Engineer: The target is a bacterial nucleotidyltransferase: MSQLNTDYYARCIATLDKAFTTLKHLTSDDDLYDIYRAACVKEFEIILEQTGKLLKKCLKPYFASSKQVDQLNFKDVFRYAAKHGLLELAEAERWLQYRDNRNDTAHDYGAGFADDTLVLLPQFIQDAYRVNEVIKNQP

The starting nanobody is: EVQLVESGGGLVQPGRSLTLSCAASGFTVTANLAGWYRQAPGKQRELVAAILAGYDMYADSVKGRFTISRDNAKNSIYLQMNSLRPEDTALYYCAARDSDTIGRYWGQGTQVTVSS

Predicted complex (target, then binder):
Amino acid sequence: MSQLNTDYYARCIATLDKAFTTLKHLTSDDDLYDIYRAACVKEFEIILEQTGKLLKKCLKPYFASSKQVDQLNFKDVFRYAAKHGLLELAEAERWLQYRDNRNDTAHDYGAGFADDTLVLLPQFIQDAYRVNEVIKNQP
Amino acid sequence: EVQLVESGGGLVQPGRSLTLSCAASGFTVTANLAGWYRQAPGKQRELVAAILAGYDMYADSVKGRFTISRDNAKNSIYLQMNSLRPEDTALYYCAARDSDTIGRYWGQGTQVTVSS
């Protein structure tokens, strides 16, 4: 009956969406390009971590023990979300790929790794909006 | 209508500190890029500091001395300027950019003069 509060999560997604929209209109020689790219990467990291945390909470009713759910690693969270119909299988697989990219980018804000993150953002933003709706609609 | 109003400029001695403030209306600083530019006489306007989504950046000439911050409740941004030097003398502008705007919004500027 209770709904999880997703206000912060939704605001992070909107912030990423807005920053990425602006970045797409800038060239790499714009004096503001680097800050928009850095902000996009930062919001990507925040949203990715929050997604895992919120989905883990959504999984608690499907397990006999909350302790078992609390100990799930990131990959297991998405696998069980797909198993229980919270996400489509293809969706869950994309989230696992996003996590692998985050680990690479978190250590290098240089052009190569940050630019790899930007390629993911059109689909990532849509996937994040979808997860927000899934979480909001949990009984 | 977007309005940016700077305050806090003045005459200070080298090595001292000054805090600039920028109050925004018609624009929410938490969701958008905001920052400070400066223009010395006869020079081009240059970026001093900017903040977007919890990320801040600084011109090399001010790193370690200046700090940008924001106060969401007051819809304001600040520039804390420490260890001021004569070469920091300039007209300082608050600036903001919305994702849907090609240009930037500008305040009218506040003068900072660093001299003995």
């Amino acid at each position: 009956m209770s709904q999880l509060n997703t206000d912060y999560y939704a605001r992070c997604i909107a912030t990423l969406d807005k920053a990425f929209t602006t970045l797409k209109h800038l060239t790499s020689d714009d004096d503001l390009y680097d800050i928009y790219r850095a902000a996009c990467v930062k919001e990507f990291e925040i949203i990715l971590e929050q997604t895992g945390k919120l989905l883990k909470k959504c999984l608690k009713p499907y397990f006999a023990s909350s302790k078992q759910v609390d100990q799930l690693n990131f990959k297991d969270v998405f696998r069980y979300a797909a198993k229980h119909g919270l996400l489509e299988l293809a969706e869950a697989e994309r989230w696992l790929q996003y996590r692998d990219n985050r680990n690479d980018t978190a250590h290098d804000y240089g052009a190569g790794f940050a630019d790899d993150t930007l390629v993911l953002l059109p689909q990532f933003i849509q996937d994040a909006y979808r997860v927000n709706e899934v979480i909001k609609n949990q009984p | 209508e977007v309005q940016l109003v700077e305050s806090g400029g003045g005459l200070v001695q080298p090595g001292r500190s000054l805090t600039l403030s920028c109050a925004a209306s018609g624009f929410t600083v938490t969701a958008n890029l905001a920052g400070w530019y400066r223009q010395a006489p006869g020079k081009q306007r240059e970026l001093v500091a900017a903040i977007l989504a919890g990320y801040d950046m600084y011109a090399d000439s001010v790193k370690g001395r200046f700090t940008i911050s924001r106060d969401n409740a007051k819809n304001s941004i600040y520039l804390q300027m420490n260890s001021l030097r004569p070469e920091d003398t300039a007209l300082y502008y608050c600036a903001a950019r919305d994702s849907d705007t090609i240009g930037r919004y500008w305040g009218q500027g506040t003068q900072v003069t660093v001299s003995s």

Analyst: Every structure and binding outcome here is computed rather than measured.

Engineer: Numbering each chain sequentially, what does A50K+R97W+S99Y do to the binder?

Analyst: It ranks worse, so the start remains the working design. There, A50 in CDR2 grazes target I35, while R97 and S99 in CDR3 meet target Y36 and K18. The variant cannot be placed reliably, so its contacts offer no explanation.

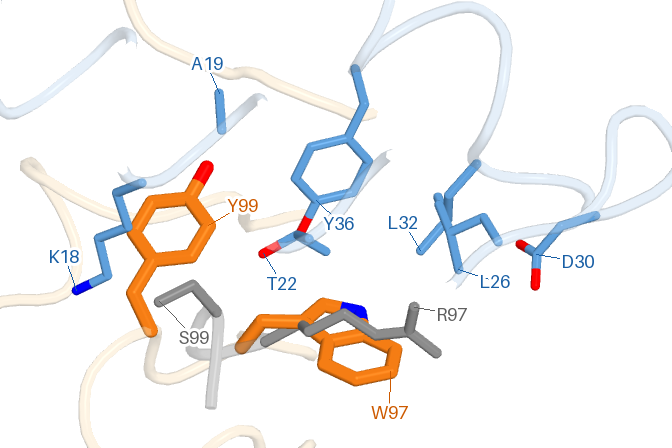
R97W+S99Y is overlaid on the earlier pose near target K18 and Y36, with old side chains gray, new ones orange and target residues blue. Only one of the repeated predictions is pictured each time, with dashes for its possible hydrogen bonds; the text counts only contacts that most of the models share.

Engineer: What about Y55I+D56I in CDR2?

Analyst: This is predicted to bind far better and becomes the working design. I55 keeps the tyrosine's contacts with target I35 and A38 and adds A39 and K42, while the binder's A53 backbone gains a hydrogen bond to K42. Broader helix packing may help, but so may D56I, although neither residue at 56 makes steady contact.

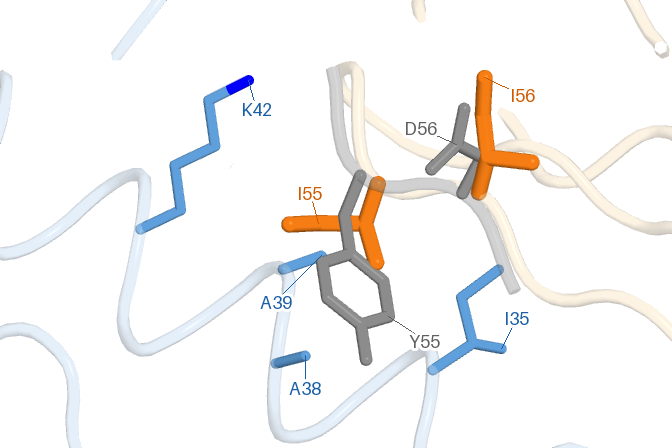
Y55I+D56I is shown with target I35, A38, A39 and K42.

Engineer: And G54R next door?

Analyst: It is expected to enhance affinity and is kept. Glycine hardly reaches target K42, whereas arginine lies against K42 and I46 and forms a salt bridge with E43. The added reach and complementary charge plausibly outweigh losing binder A53's hydrogen bond.

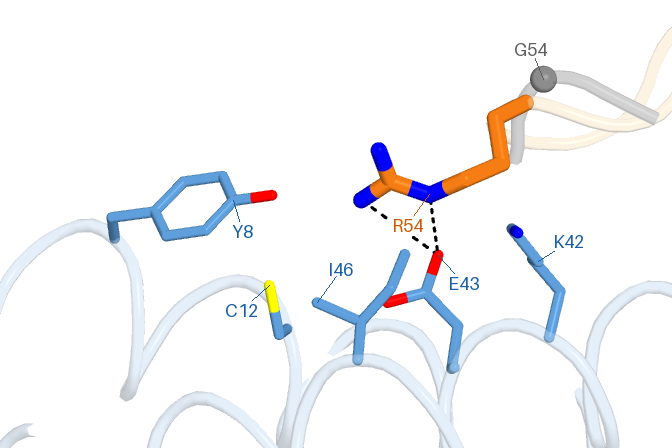
G54R is shown with target K42, E43 and I46.

Engineer: How does I55Y+S99G fare?

Analyst: It ranks worse and is dropped. Y55 trades target A38 for a hydrogen bond to E43, and G99 retains little of serine's contact with target K18. Binder R97 also loses a salt bridge to target D30. Neither replacement can be blamed alone.

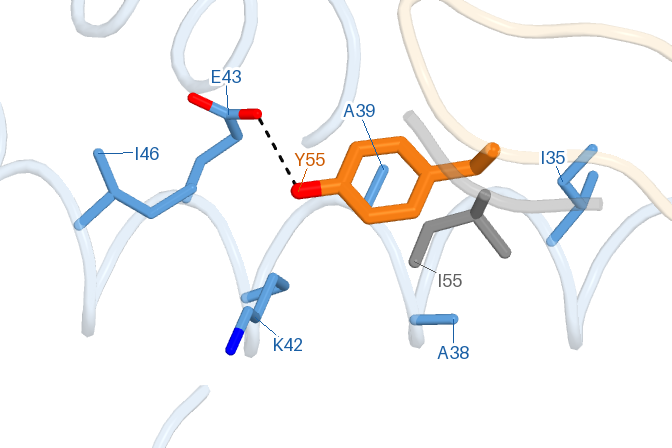
I55Y appears beside target A38, K42 and E43.

Engineer: What happens with R54M+I55L+S99I?

Analyst: Predicted binding is far worse, so the working design stands. Methionine cannot reproduce R54's salt bridge to target E43, which may matter, but without a dependable pose the new contacts are unknown.

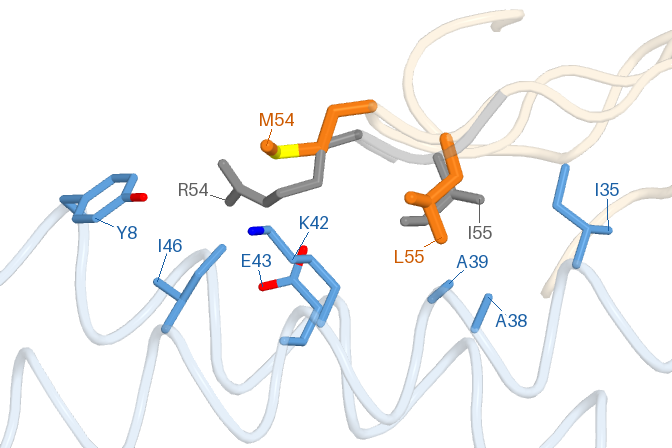
R54M+I55L appears beside target I35, K42 and E43.

Engineer: And L33I+M57N, in CDR1 and CDR2?

Analyst: The pair is expected to reduce affinity and is set aside. I33 adds target I35 to its contacts with L32 and Y36, but N57 loses methionine's contact with target D34, and binder R97 leaves target Y36. Those losses may outweigh the gain.

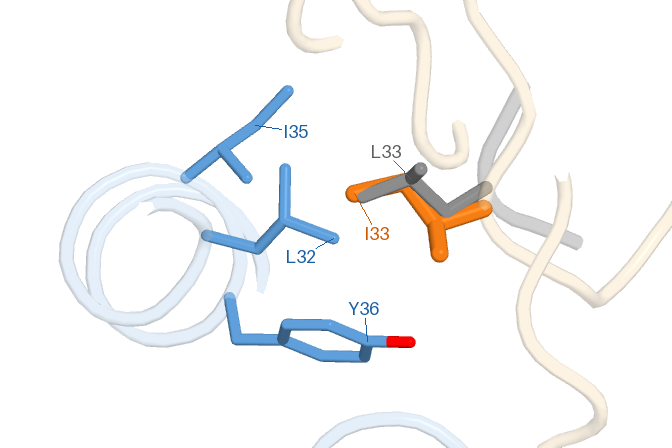
L33I is drawn with target L32, I35 and Y36.

Engineer: What comes of I55L+I102N?

Analyst: It ranks far worse and is not kept. L55 touches the same target residues as isoleucine, and position 102 in CDR3 still meets target H25. Binder M57 and R97 lose their links to target D34 and D30, respectively, but the contacts do not readily explain so large a drop.

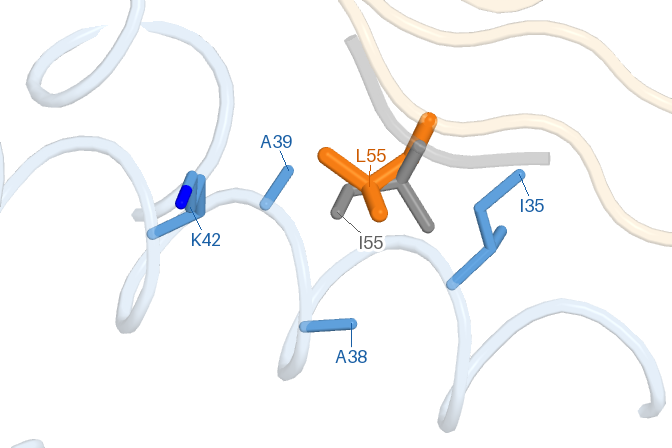
I55L is drawn with target I35, A38, A39 and K42.

Engineer: How about L52I+I55L?

Analyst: This is predicted to bind far worse, leaving the working design unchanged. L52 rests on target I35, Y36 and A39, next to I55's patch. Altered side-chain branching might spoil that fit, though there is no trustworthy pose to show it.

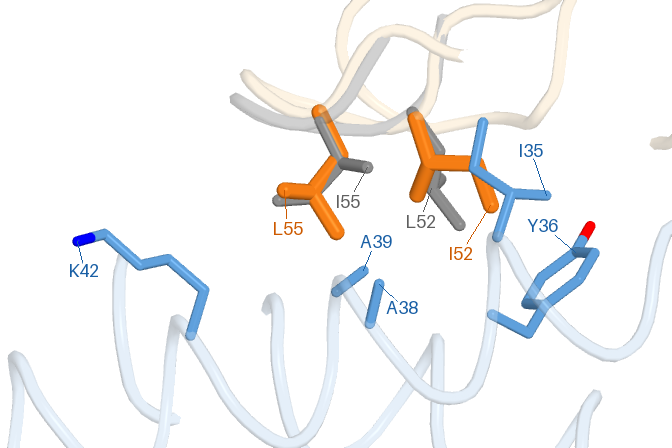
L52I+I55L is overlaid on the earlier pose near target I35, Y36 and A39.

Engineer: What does the round with A31D+I55Y+M57K give?

Analyst: It ranks better, and all three carry forward. In CDR1, binder D31 turns a glancing contact with target K18 into a salt bridge. K57 pairs with target D34, which methionine only rested against, and hydrogen-bonds to the backbone of target D31. Y55 again bonds to target E43. Since I55Y also appeared in a losing round, the new charge pairs may make the difference, but none is isolated.

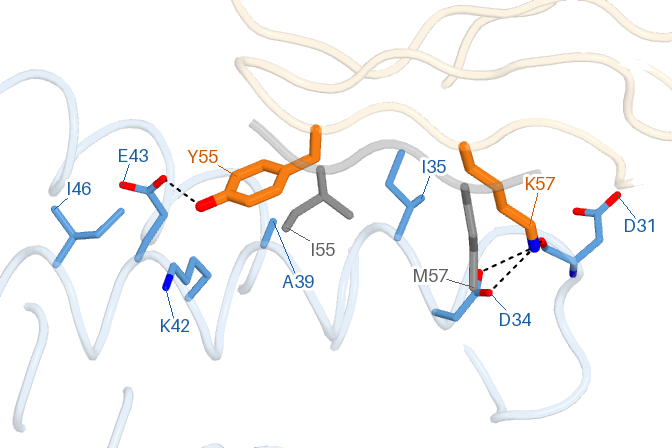
I55Y+M57K is shown with target D31, D34 and E43.

Engineer: And L33A+R54G+R97Q?

Analyst: Affinity is expected to fall, so these are discarded. A33 no longer reaches target L32, and G54 gives up arginine's hydrogen bond to target Y8 and salt bridge to E43. Q97 still touches target T22 and Y36 but loses the D30 salt bridge. Shortening the side chains at 33 and 54 is a plausible cost.

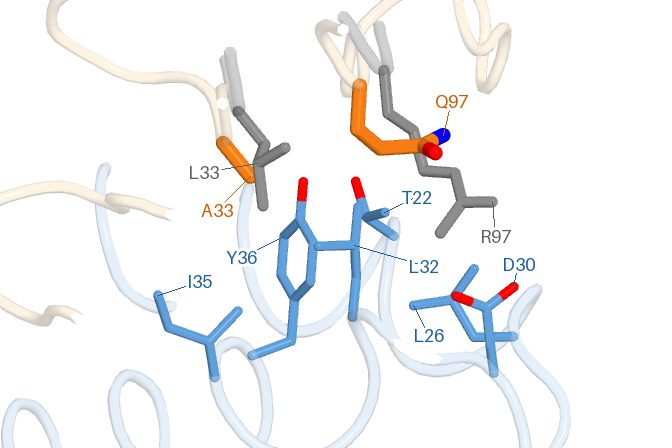
L33A+R97Q is shown with target T22, D30, L32 and Y36.

Engineer: Where does R54W+R97V+R104Y land?

Analyst: It ranks far worse, and the arginines stay. W54 keeps a hydrogen bond to target Y8, and V97 and Y104 in CDR3 settle against target L32, but the salt bridges to target E43, D30 and D31 vanish. Binder D31 also loses its bridge to target K18. Removing so much positive charge probably suits these acidic patches poorly.

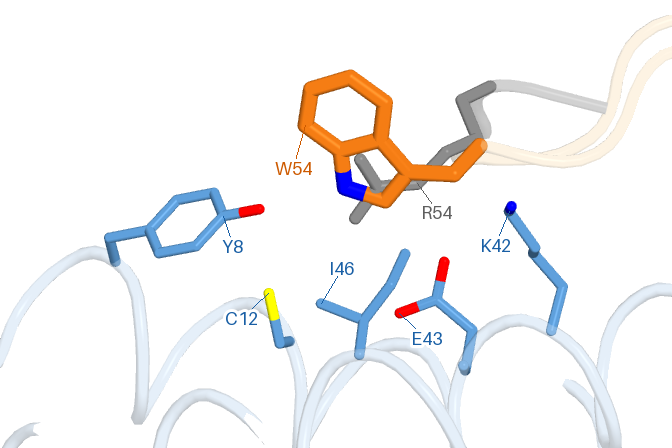
R54W appears beside target Y8, E43 and I46.

Engineer: What about D31W+A50Y?

Analyst: It is predicted to bind far worse and is dropped. W31 forfeits the salt bridge to target K18 and finds no stable partner. Y50 reaches further than alanine, hydrogen-bonding to target Y36, but the binder's framework Y37 loses its bond to target D31. The extra bulk may displace its neighbours.

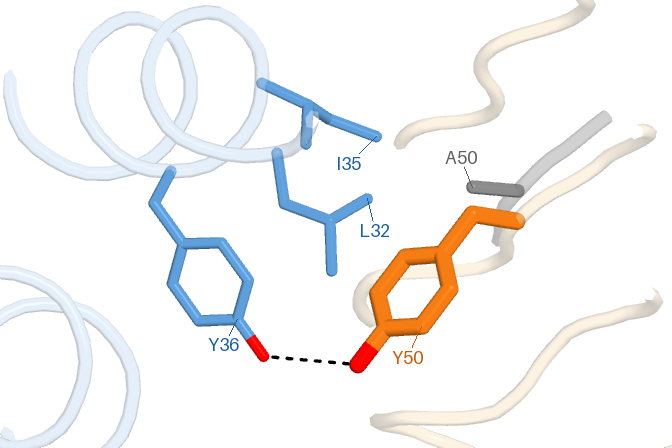
A50Y appears beside target L32, I35 and Y36.

Engineer: And L52Y+R97Q?

Analyst: This ranks better and becomes the working design. Y52 keeps leucine's contacts with target I35 and Y36, adds A39, and hydrogen-bonds to the backbone of T15 and A19. Q97 exchanges the salt bridge to target D30 for a hydrogen bond to Y36, while binder K57 loses its bridge to target D34. Tyrosine's ring and hydroxyl seem suited to spanning these helices, though the credit belongs to the pair.

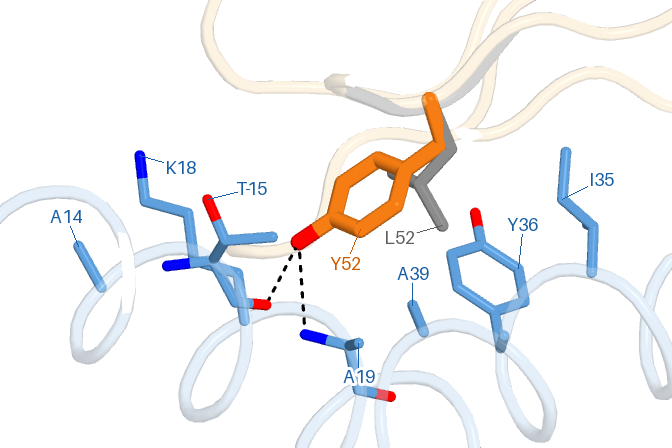
L52Y is drawn with target T15, A19, I35 and Y36.

Engineer: What does R104K do alone?

Analyst: Predicted binding is about the same, and R104 stays. Lysine keeps the contact with target L32 but lacks the salt bridges to target D30 and D31, suggesting that those bridges add little here.

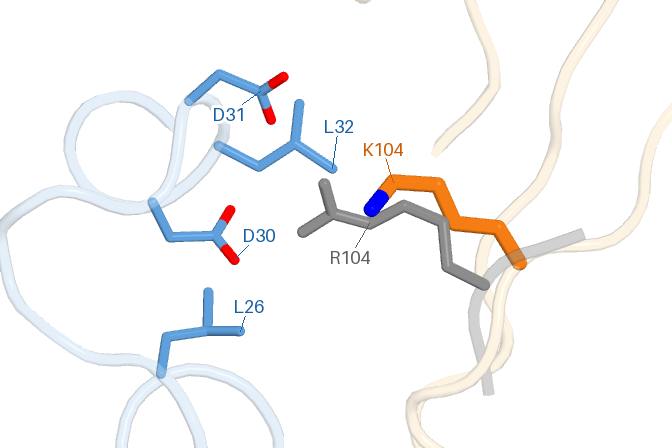
R104K is drawn with target D30, D31 and L32.

Engineer: How does Y52V+R104F compare?

Analyst: It is expected to reduce affinity greatly and is not adopted. V52 still touches target I35, Y36 and A39 but cannot bond to T15 or A19. F104 retains only target L32, and binder Y37 lets go of target D31. Given the lysine result, the shortened residue at 52 or the uncharged ring at 104 seems likelier to matter than the missing bridges themselves.

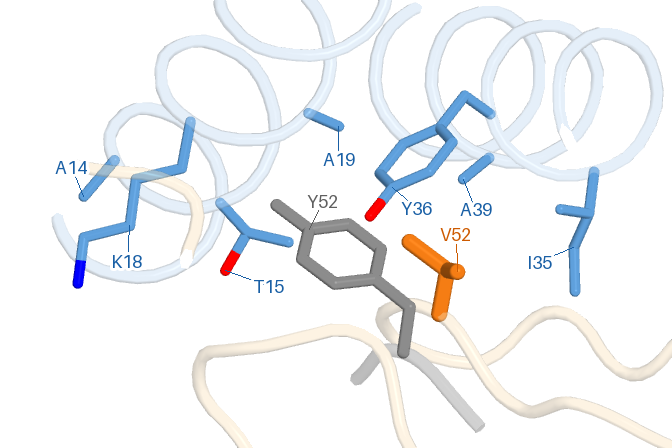
Y52V is shown with target T15, A19, Y36 and A39.

Engineer: And Y55L+I102Y?

Analyst: The pair ranks worse, so neither is kept. L55 loses the hydrogen bond to target E43, while Y102 meets target T21, T22 and H25 as isoleucine does. Binder Y52 also loses its bond to target T15, so a weakened CDR2 network may be responsible.

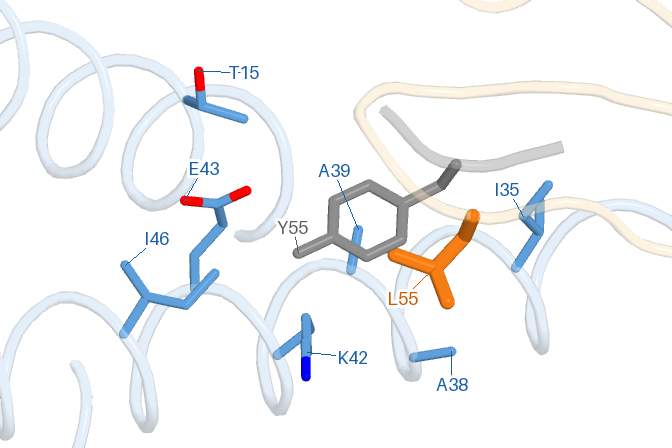
Y55L is shown with target T15, K42 and E43.

Engineer: What about Y55N?

Analyst: It is predicted to bind worse, and tyrosine stays. Asparagine keeps target I35, A38 and A39 but falls short of K42 and E43, and binder Y52 again loses target T15. Polarity without reach seems insufficient, even with binder K57 regaining its bridge to target D34.

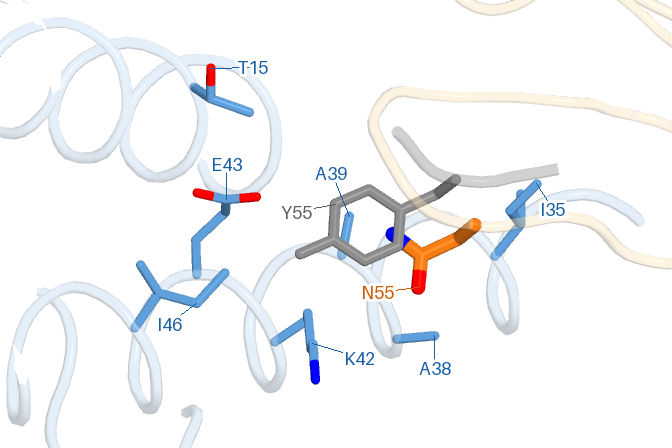
Y55N is shown with target I35, K42 and E43.

Engineer: Which design ranks best overall?

Analyst: The one carrying A31D+L52Y+G54R+D56I+M57K+R97Q, predicted to bind far better than the start: EVQLVESGGGLVQPGRSLTLSCAASGFTVTDNLAGWYRQAPGKQRELVAAIYARYIKYADSVKGRFTISRDNAKNSIYLQMNSLRPEDTALYYCAAQDSDTIGRYWGQGTQVTVSS

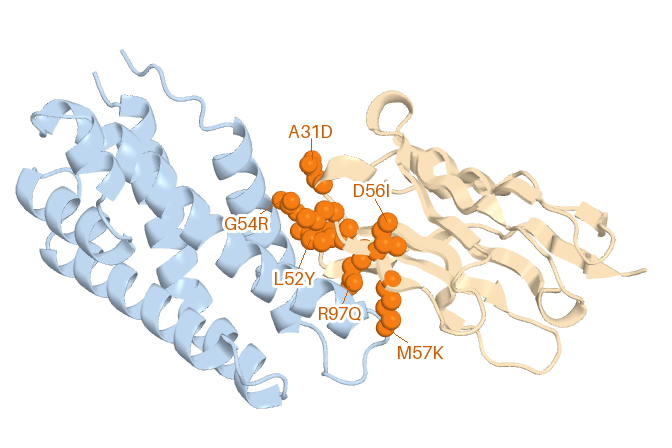
The final complex shows the target in pale blue and the binder in pale orange, with side chains differing from the start as orange spheres.

Engineer: What does this target want from a binder?

Analyst: The predictions favor nonpolar packing over target L32, I35, Y36 and A39, surrounded by matched polar groups. Binder L33, Y52 and Y55 supply much of that packing, with the tyrosines also bonding to the target's T15 and A19 backbone and to E43. Isoleucine serves at 55 in an earlier setting. Arginine at 54, facing target E43, has the clearest individual support.

Binder D31, I56, K57 and Q97 are favored only within combinations. Position 104 accepts either arginine or lysine, and the best design retains framework Y37's bond to target D31.

The predictions disfavor asparagine at 55 and every combination containing leucine there. With less certain attribution, they also argue against bulky residues at 50, valine or isoleucine at 52, uncharged residues at 54 and aromatic rings at 104.